The starting design is a nanobody set against a DUF4376 domain-containing protein from an unclassified Idiomarina. All structures here are computed, and the effect of each edit is inferred from how the predicted interface is rated, with nothing measured.

Target sequence: MFTYIYQGNTYTNTDIAYMRNLGMDDEAIEAVHSQKEYELERANAGVRDECEKRITKHWSPIGQINAALGIYSAAEAQDCIDCINAHRSACNLLLERSDLLDVNYTDDAHWPSV

Starting nanobody: QVQLQESGGGLVQAGGSLRLSCVASGRIDDNNNMVWFRQAPGKERKFVAAIAYTLIVYAESVKGRFTISRDNAKNTVHLQMNSLKPEDTAVYYCHSYDVDTEEKYWGKGTQVTVSS

Backbone model:
């Protein structure tokens, strides 16, 4: 959850009107929004890392290359493709959420069971 | 190119139900993430529900009240909204992401208004 401190109090609401009603000037509001965007960027990186971790748990990087090169059976190659695509779909879903900072993206509920 | 058209919005009293539909003009299949977002006036667009392959995900605020489903034969995604609350009032957008091409599509939105 994203939080900021203003005059010794902790807040979560980043709507411009709300923050102006607290007495924040434009510079303070911009600083809060910039920090939130930075934290979202880091969360996006974390989501991508989680996706890669989950894929490689089942298919090593070398295994993924071998599947693409046709070294495995057609069924095994398709299993690899399905795993990668399902995880990339889940990853993209998380990356499109504006509320990502309120989400525990490491929870299995956000990822395919394989 | 895929075009998305939402329908089924309207005015309903709190506790009521609505069923939204999103019809795609082009082919959609399991390679398309199908997502509902909503946006209240002056607020950021927020995630509601999605289907990504066999994975179905809901925002915490709608779990147990909303159900997303897909009808591939009709190129349609539905959002069944039950036990509606005034805080569900928003424009609801259908969104599609093609995992192969990485192309994104948005509908024009449908207004849902829940009166107290």
């Amino acid at each position: 959850m994203f939080t900021y401190i203003y005059q010794g109090n902790t807040y979560t609401n980043t709507d411009i009107a709300y923050m102006r009603n607290l007495g924040m000037d434009d510079e303070a509001i911009e600083a809060v929004h910039s920090q939130k965007e930075y934290e979202l960027e880091r969360a996006n990186a974390g989501v991508r890392d989680e996706c890669e971790k989950r894929i490689t748990k089942h298919w090593s990087p070398i295994g993924q290359i071998n599947a693409a090169l046709g070294i495995y059976s057609a069924a095994e190659a398709q299993d690899c493709i399905d795993c990668i695509n399902a995880h990339r779909s889940a990853c993209n879903l998380l990356l499109e959420r504006s509320d990502l900072l309120d989400v525990n993206y490491t929870d299995d509920a956000h990822w395919p069971s394989v | 190119q895929v075009q998305l058209q939402e329908s089924g919005g309207g005015l309903v009293q709190a506790g009521g139900s609505l069923r939204l539909s999103c019809v795609a003009s082009g082919r959609i299949d399991d390679n398309n993430n199908m997502v509902w977002f909503r946006q209240a006036p002056g607020k950021e667009r927020k995630f509601v529900a999605a289907i990504a392959y066999t994975l179905i995900v809901y925002a915490e605020s709608v779990k147990g009240r909303f159900t997303i489903s897909r009808d591939n034969a009709k190129n349609t995604v539905h959002l069944q909204m039950n036990s509606l609350k005034p805080e569900d009032t928003a424009v609801y957008y259908c969104h599609s992401y093609d995992v192969d091409t990485e192309e994104k599509y948005w509908g024009k939105g449908t207004q849902v208004t829940v009166s107290s």

Numbering runs sequentially along each chain, without an antibody scheme. All three binder CDRs meet a target helix: N33 hydrogen-bonds to its S89, A50 rests on its L93, and H95 and K104 engage its E96. Binder L55 reaches target H110 and W111, while the framework touches target D15, R97 and S98. Below, edited residues are the binder's, and the partners they touch are the target's. Each candidate is built on and compared with the template, the best design so far.

The first candidate is D29S+Y97S. D29 in CDR1 has no steady contact, and Y97 in CDR3 lies against N92. Predicted binding is improved, and this becomes the template. S29 stays free, but S97 hydrogen-bonds to N92, and binder D100 gains a salt bridge with target R88. A small hydroxyl side chain plausibly suits the N92 amide better than a ring, though neither edit is tested alone.

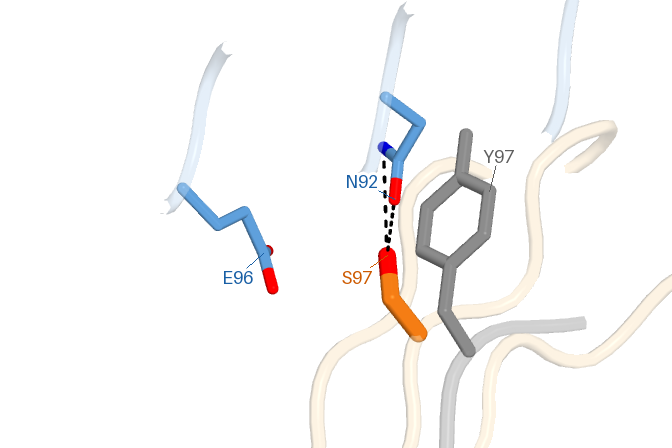
Y97S beside target N92 and E96, with the old side chain gray, the new one orange and target residues blue. Throughout, dashed lines are the polar contacts of just the one model drawn; only those that persist from model to model count as bonds in the text.

V99Y+K104H alters CDR3, where V99 touches R88, S89 and N92 and bonds through its backbone to R88, and K104 forms a salt bridge with E96. The candidate is predicted to bind more weakly. Y99 reaches N85 but loses the backbone bond, and H104 offers E96 a hydrogen bond in place of the charge pair. Either loss could outweigh the added contact.

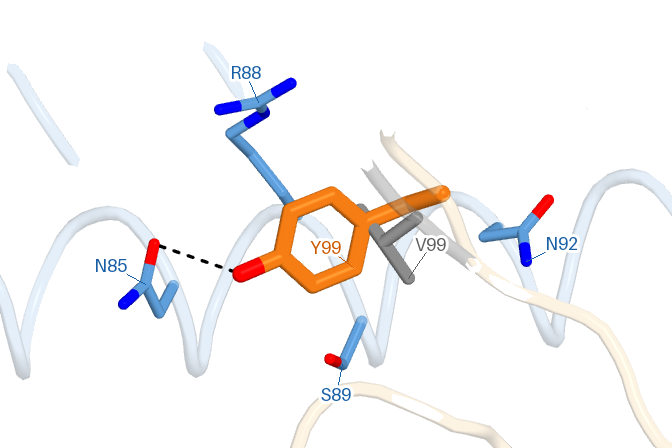
V99Y with target N85, R88, S89 and N92.

In CDR2, A52N+A59L replaces one alanine that rests on S89 and L93 and another with no steady partner. The pair is predicted to stabilize the complex and is carried forward. N52 only grazes S89, A90 and L93, and L59 brushes R97 and D99. The gain may be indirect, since binder N33, K46 and T54 now settle against target L93, D99 and A86, respectively.

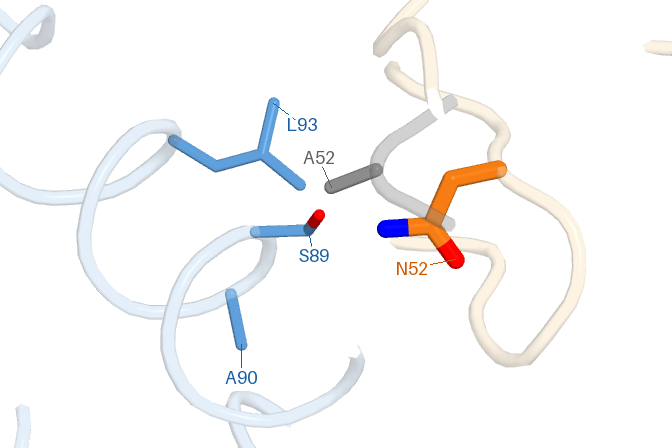
A52N with target S89, A90 and L93.

N31H+N52F puts rings in place of CDR1's N31, which skims N85 and S89, and the lightly touching N52. It is strongly disfavored by the calculation. No reliable pose emerges, so crowding near target S89 is only a possible explanation.

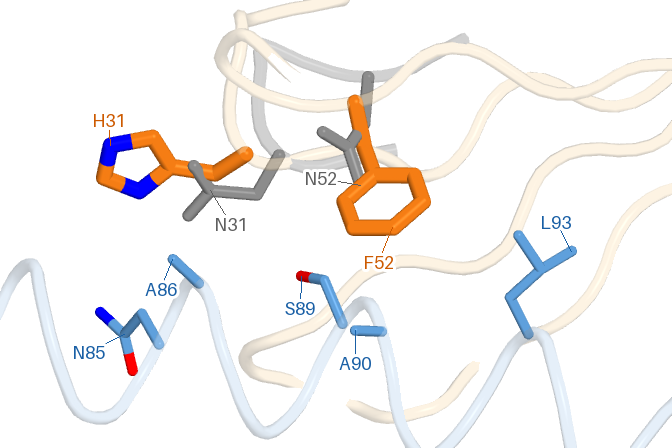
N31H+N52F near target N85, A86, S89, A90 and L93.

N52G+D100V removes the side chain of N52, beside S89, and the charge of D100, paired with R88. Predicted binding is greatly reduced. The binder shifts, G52 and V100 make only glancing contacts, and binder S97 loses its bond to target N92. Glycine may leave CDR2 too flexible, or valine may sit poorly at the polar edge of the site.

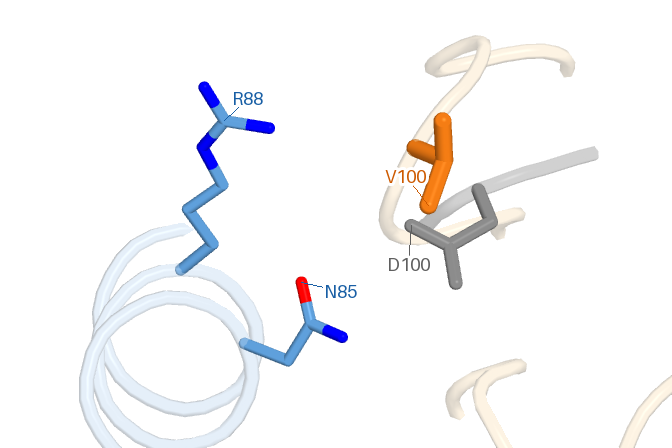
D100V with target N85 and R88.

A50S+K104R changes CDR2's A50, which rests on L93, and K104, the partner of E96. These edits are predicted to be deleterious. Both contacts survive, but binder S97 loses the hydrogen bonds it makes in the template to target N92 and E96. The broader arginine may disturb this polar cluster, and serine is a less natural neighbor for leucine.

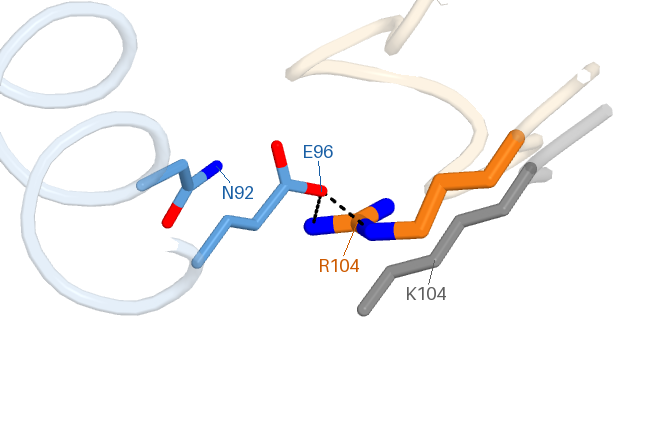
K104R with target N92 and E96.

N33L+N52L swaps amides for leucines. N33 bonds to the backbone of S89 and touches L93, while N52 skims the same patch. The candidate is predicted to destabilize the complex severely, and the model cannot place it with confidence. Leucine's side chain cannot hydrogen-bond, so losing the N33 anchor is a likely contributor.

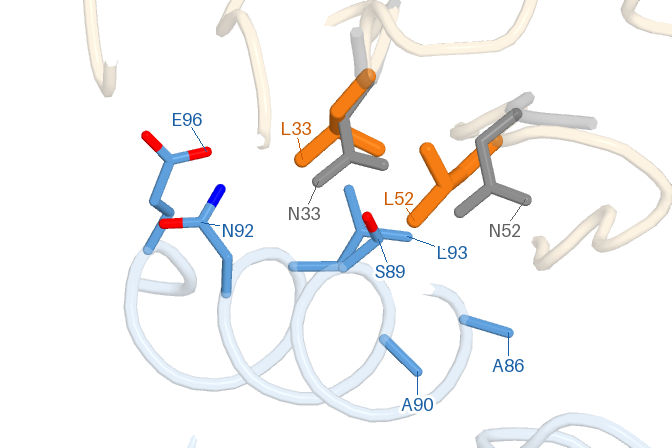
N33L+N52L overlaid on the template's pose, near target S89, A90 and L93.

N33H+Y53W changes that same S89 partner along with CDR2's Y53, which lies on A86 and bonds to its backbone. Predicted binding is reduced. H33 bonds to S89 but no longer to its backbone, and W53 spreads over N85, A86 and S89. Binder S97 again loses its bonds, suggesting that more surface contact does not make up for a disturbed polar network.

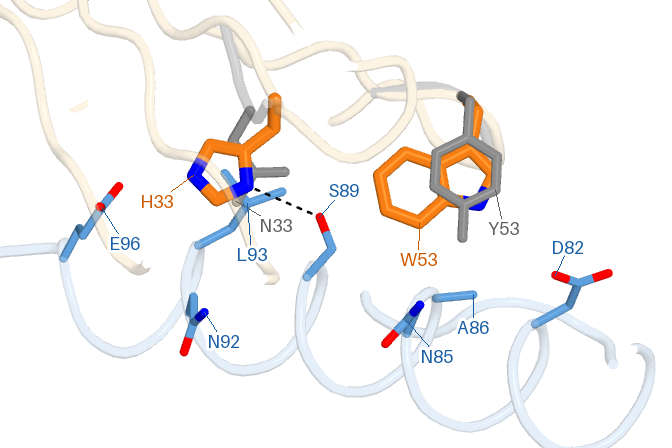
N33H+Y53W with target N85, A86, S89 and L93.

In T54F+V99P, the outgoing T54 of CDR2 touches A86, and V99 holds R88 and N92. The calculation strongly disfavors this pair. The pose moves, with F54 covering N85, A86 and S89 and P99 keeping only N92. Proline has no backbone NH to donate, which may explain the lost bond to R88, and the larger ring may help displace the binder.

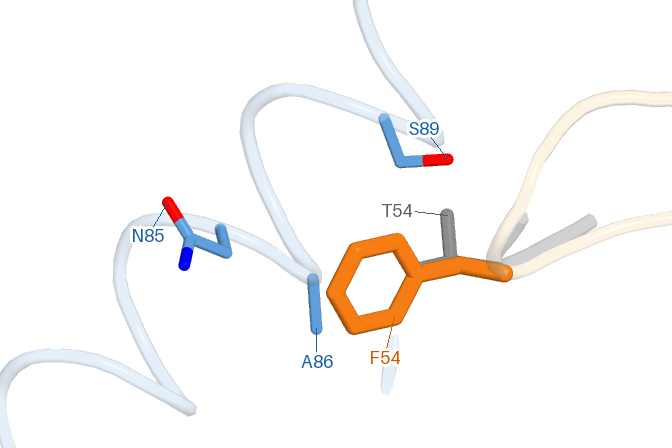
T54F with target N85, A86 and S89, the old binder overlaid on the new pose.

A50P+L55R changes the alanine on L93 and CDR2's L55, which nestles among A90, W111 and P112. The result is predicted to bind far more weakly and has no dependable pose. Arginine would bring charge into a largely nonpolar patch, and proline could distort the strand leading into CDR2.

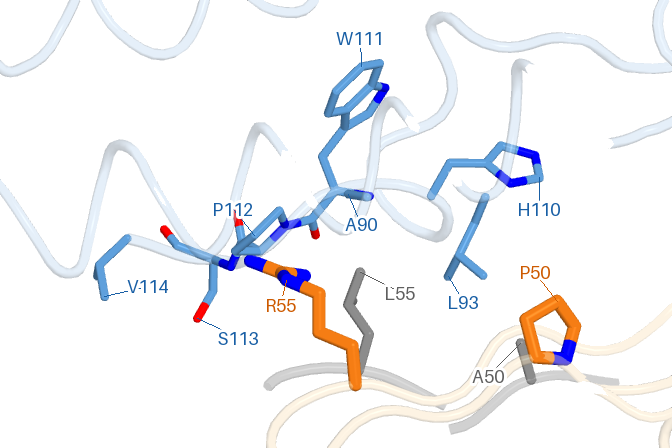
A50P+L55R overlaid on the template's pose, near target A90, L93, W111 and P112.

N33L+V99I edits the residues that bond to S89 and R88. It is predicted to be highly deleterious, with no clear binding arrangement. N33L is shared with an earlier candidate that fared similarly, which casts suspicion on it, although the extra carbon of isoleucine cannot be cleared.

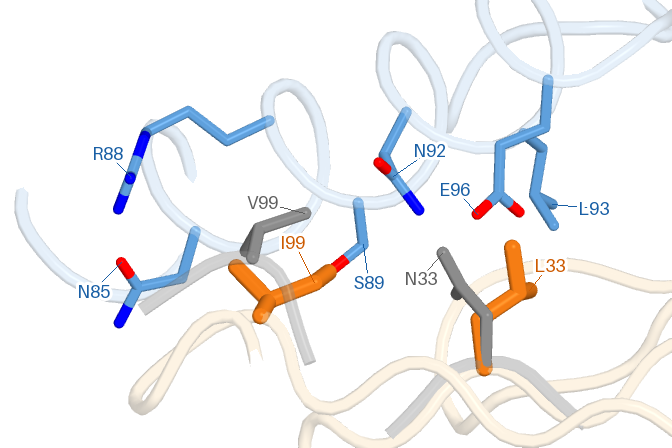
N33L+V99I overlaid on the template's pose, near target R88, S89, N92 and L93.

S97F+V99R enlarges S97, which bonds to N92 and E96, and V99, which lies on R88 and N92. Predicted binding falls sharply, and the placement becomes uncertain. Phenylalanine cannot replace the serine's hydrogen bonds, and a new arginine could be repelled by target R88.

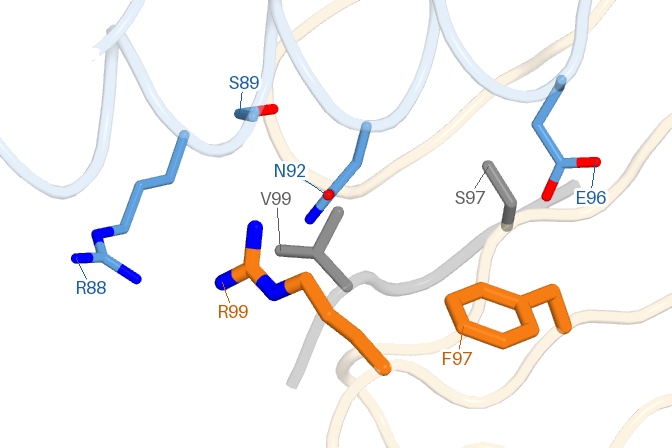
S97F+V99R near target R88, S89, N92 and E96.

Y53D+L59N replaces the tyrosine on A86 and the leucine brushing R97 and D99. This is predicted to destabilize the complex greatly. D53 finds no steady partner, and although N59 bonds to D99, binder L55 leaves target W111 and binder T54 leaves target A86. The new charge may unsettle CDR2 more than the new bond can repay.

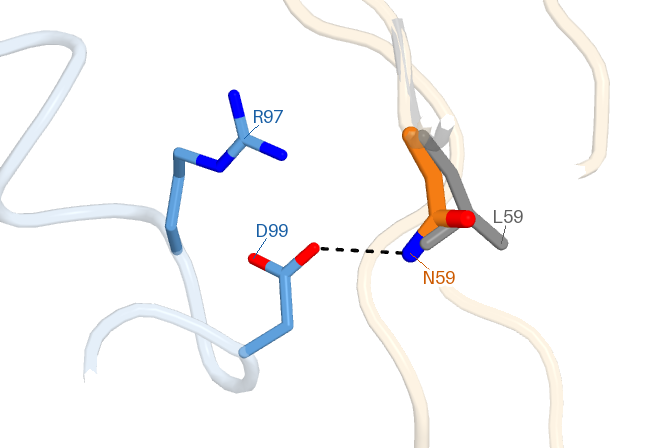
L59N with target R97 and D99, the old binder overlaid on the new pose.

T54D+S97Y puts an acid where threonine touches A86 and restores tyrosine where serine bonds to N92 and E96. The candidate is heavily disfavored by the calculation. D54 only skims A86 and P112, and Y97 leans on N92 without either bond. This fits a preference for serine at binder position 97, though the aspartate may share the cost.

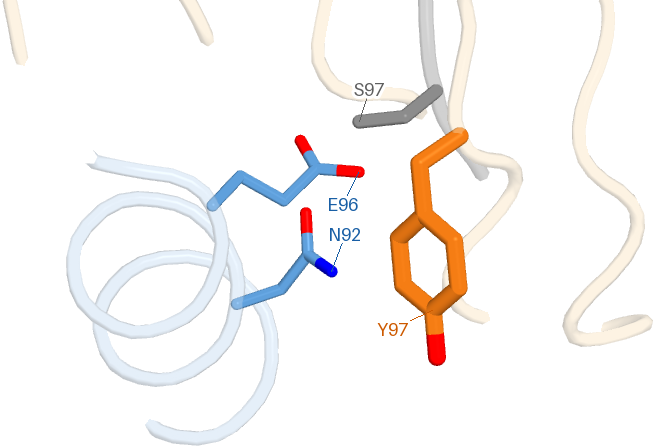
S97Y with target N92 and E96.

L55G+V57L strips the side chain that meets A90, W111 and P112 and enlarges V57, a CDR2 residue grazing R97, A109 and H110. Much weaker binding is predicted, and no trustworthy pose results. Glycine probably leaves the nonpolar patch unfilled, a gap that leucine two positions along may be unable to cover.

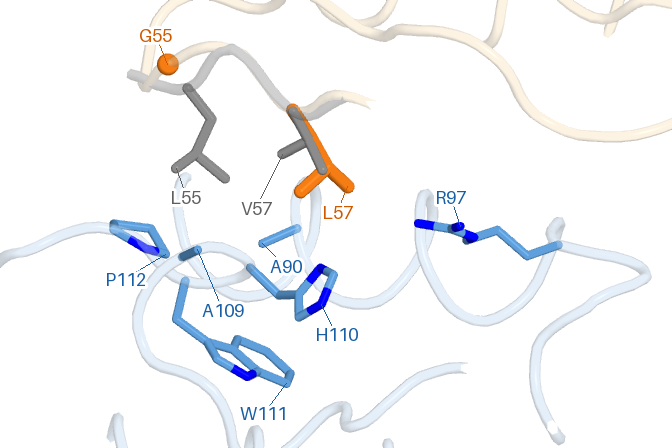
L55G+V57L overlaid on the template's pose, near target A90, R97, H110, W111 and P112.

T54W+V99Y puts aromatics in place of T54, on A86, and V99, on R88 and N92. The pair is predicted to be strongly deleterious. W54 touches A86 and S89, while Y99 keeps R88 and N92 but once more lacks the backbone bond to R88. The ring may hold CDR3 slightly away from the helix; the contacts show no obvious cost from the tryptophan.

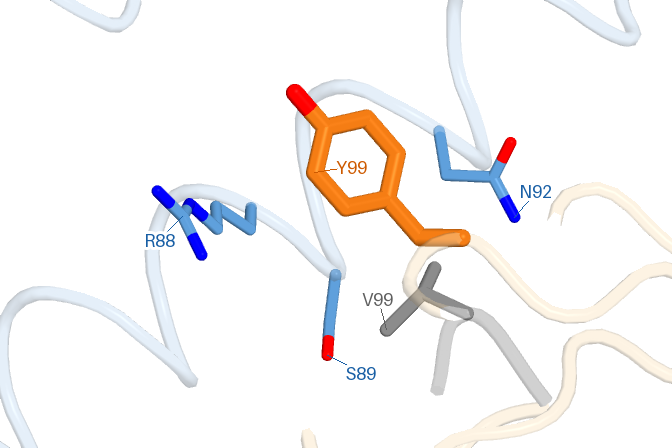
V99Y with target R88, S89 and N92.

L55W+S97E enlarges the leucine beside W111 and the serine bonded to N92 and E96. Predicted binding is drastically reduced, leaving the pose unresolved. Glutamate would face the like charge of target E96, and tryptophan may overfill the space that leucine occupies.

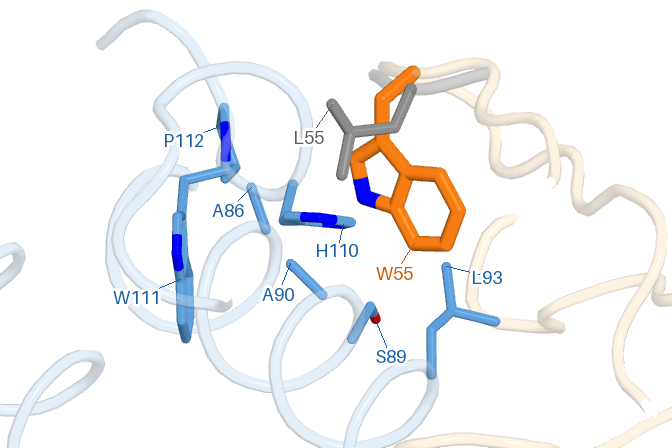
L55W overlaid on the template's pose, near target A90, H110, W111 and P112.

Y53I+D100S replaces the tyrosine bonded to the A86 backbone and the aspartate paired with R88. The candidate is predicted to bind more tightly and becomes the template. Neither new residue has a steady contact, and binder S97 loses target E96. However, binder L55 adds target H110, binder V99 adds target S89, and binder K43 regains a starting salt bridge with target D15. The contacts do not fully explain the gain, but the R88 salt bridge appears dispensable, so its loss alone is unlikely to explain the result with N52G+D100V.

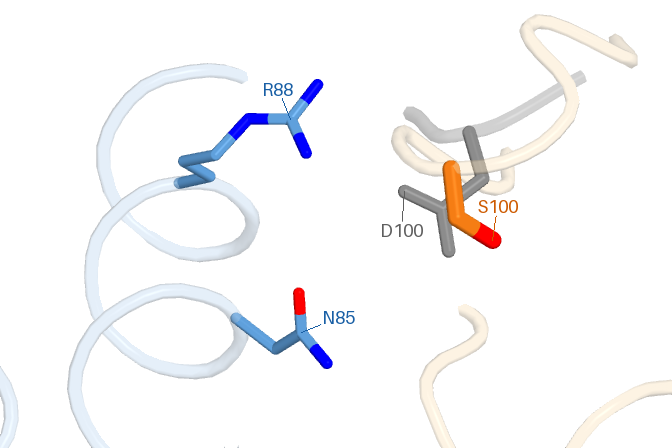
D100S with target N85 and R88.

N33P+L55Y changes the asparagine bonded to the S89 backbone and the leucine now touching A90, H110, W111 and P112. It is predicted to destabilize the complex markedly. P33 merely brushes S89, Y55 retains only A90, and binder S97 and V99 both lose target N92. Weakening both anchors together probably loosens the binder's seat on the helix.

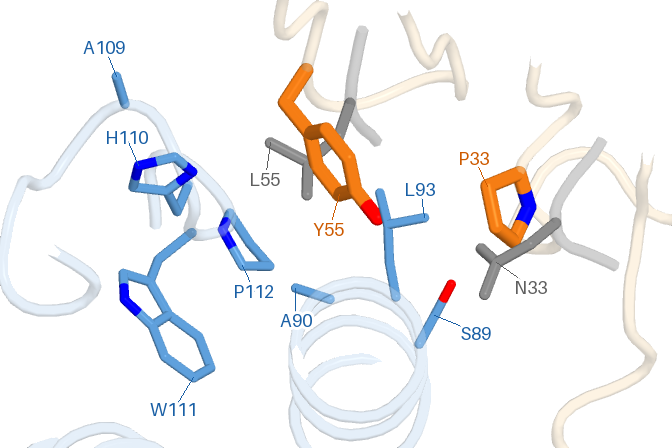
N33P+L55Y with target S89, A90, H110, W111 and P112.

The best design overall carries D29S+A52N+Y53I+A59L+Y97S+D100S. It is predicted to bind much more tightly than the starting nanobody, and its interface is modelled with confidence.

Final nanobody: QVQLQESGGGLVQAGGSLRLSCVASGRISDNNNMVWFRQAPGKERKFVAAINITLIVYLESVKGRFTISRDNAKNTVHLQMNSLKPEDTAVYYCHSSDVSTEEKYWGKGTQVTVSS

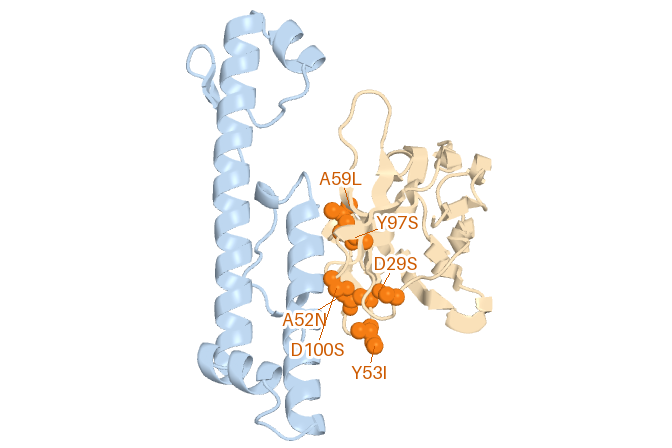
The final complex, with the target pale blue, the binder pale orange and side chains that differ from the start as orange spheres.

The predictions favor a binder that meets the target helix from R88 to E96 with compact, well-placed groups. Binder N33 supplies an amide for the S89 backbone, A50 a methyl for L93, and S97 a small hydroxyl for N92. Binder V99 fits against R88, S89 and N92 while leaving its backbone free to bond to R88, and H95 and K104 give E96 a hydrogen bond and a positive charge. Binder L55 provides a medium aliphatic side chain for the patch formed by target A90, H110, W111 and P112. Around this core, binder framework residues K43 and E44 pair with target D15 and K36.

At the margins, the calculation favors asparagine at binder position 52 and threonine at 54, and accepts I53 and S100 without steady contacts. Because edits came in pairs, these preferences remain inferences. The predictions argue against replacing binder N33 or L55, against aromatics at 52, 54, 97 or 99, against prolines at 33, 50 or 99, and against placing like charges opposite target R88 or E96.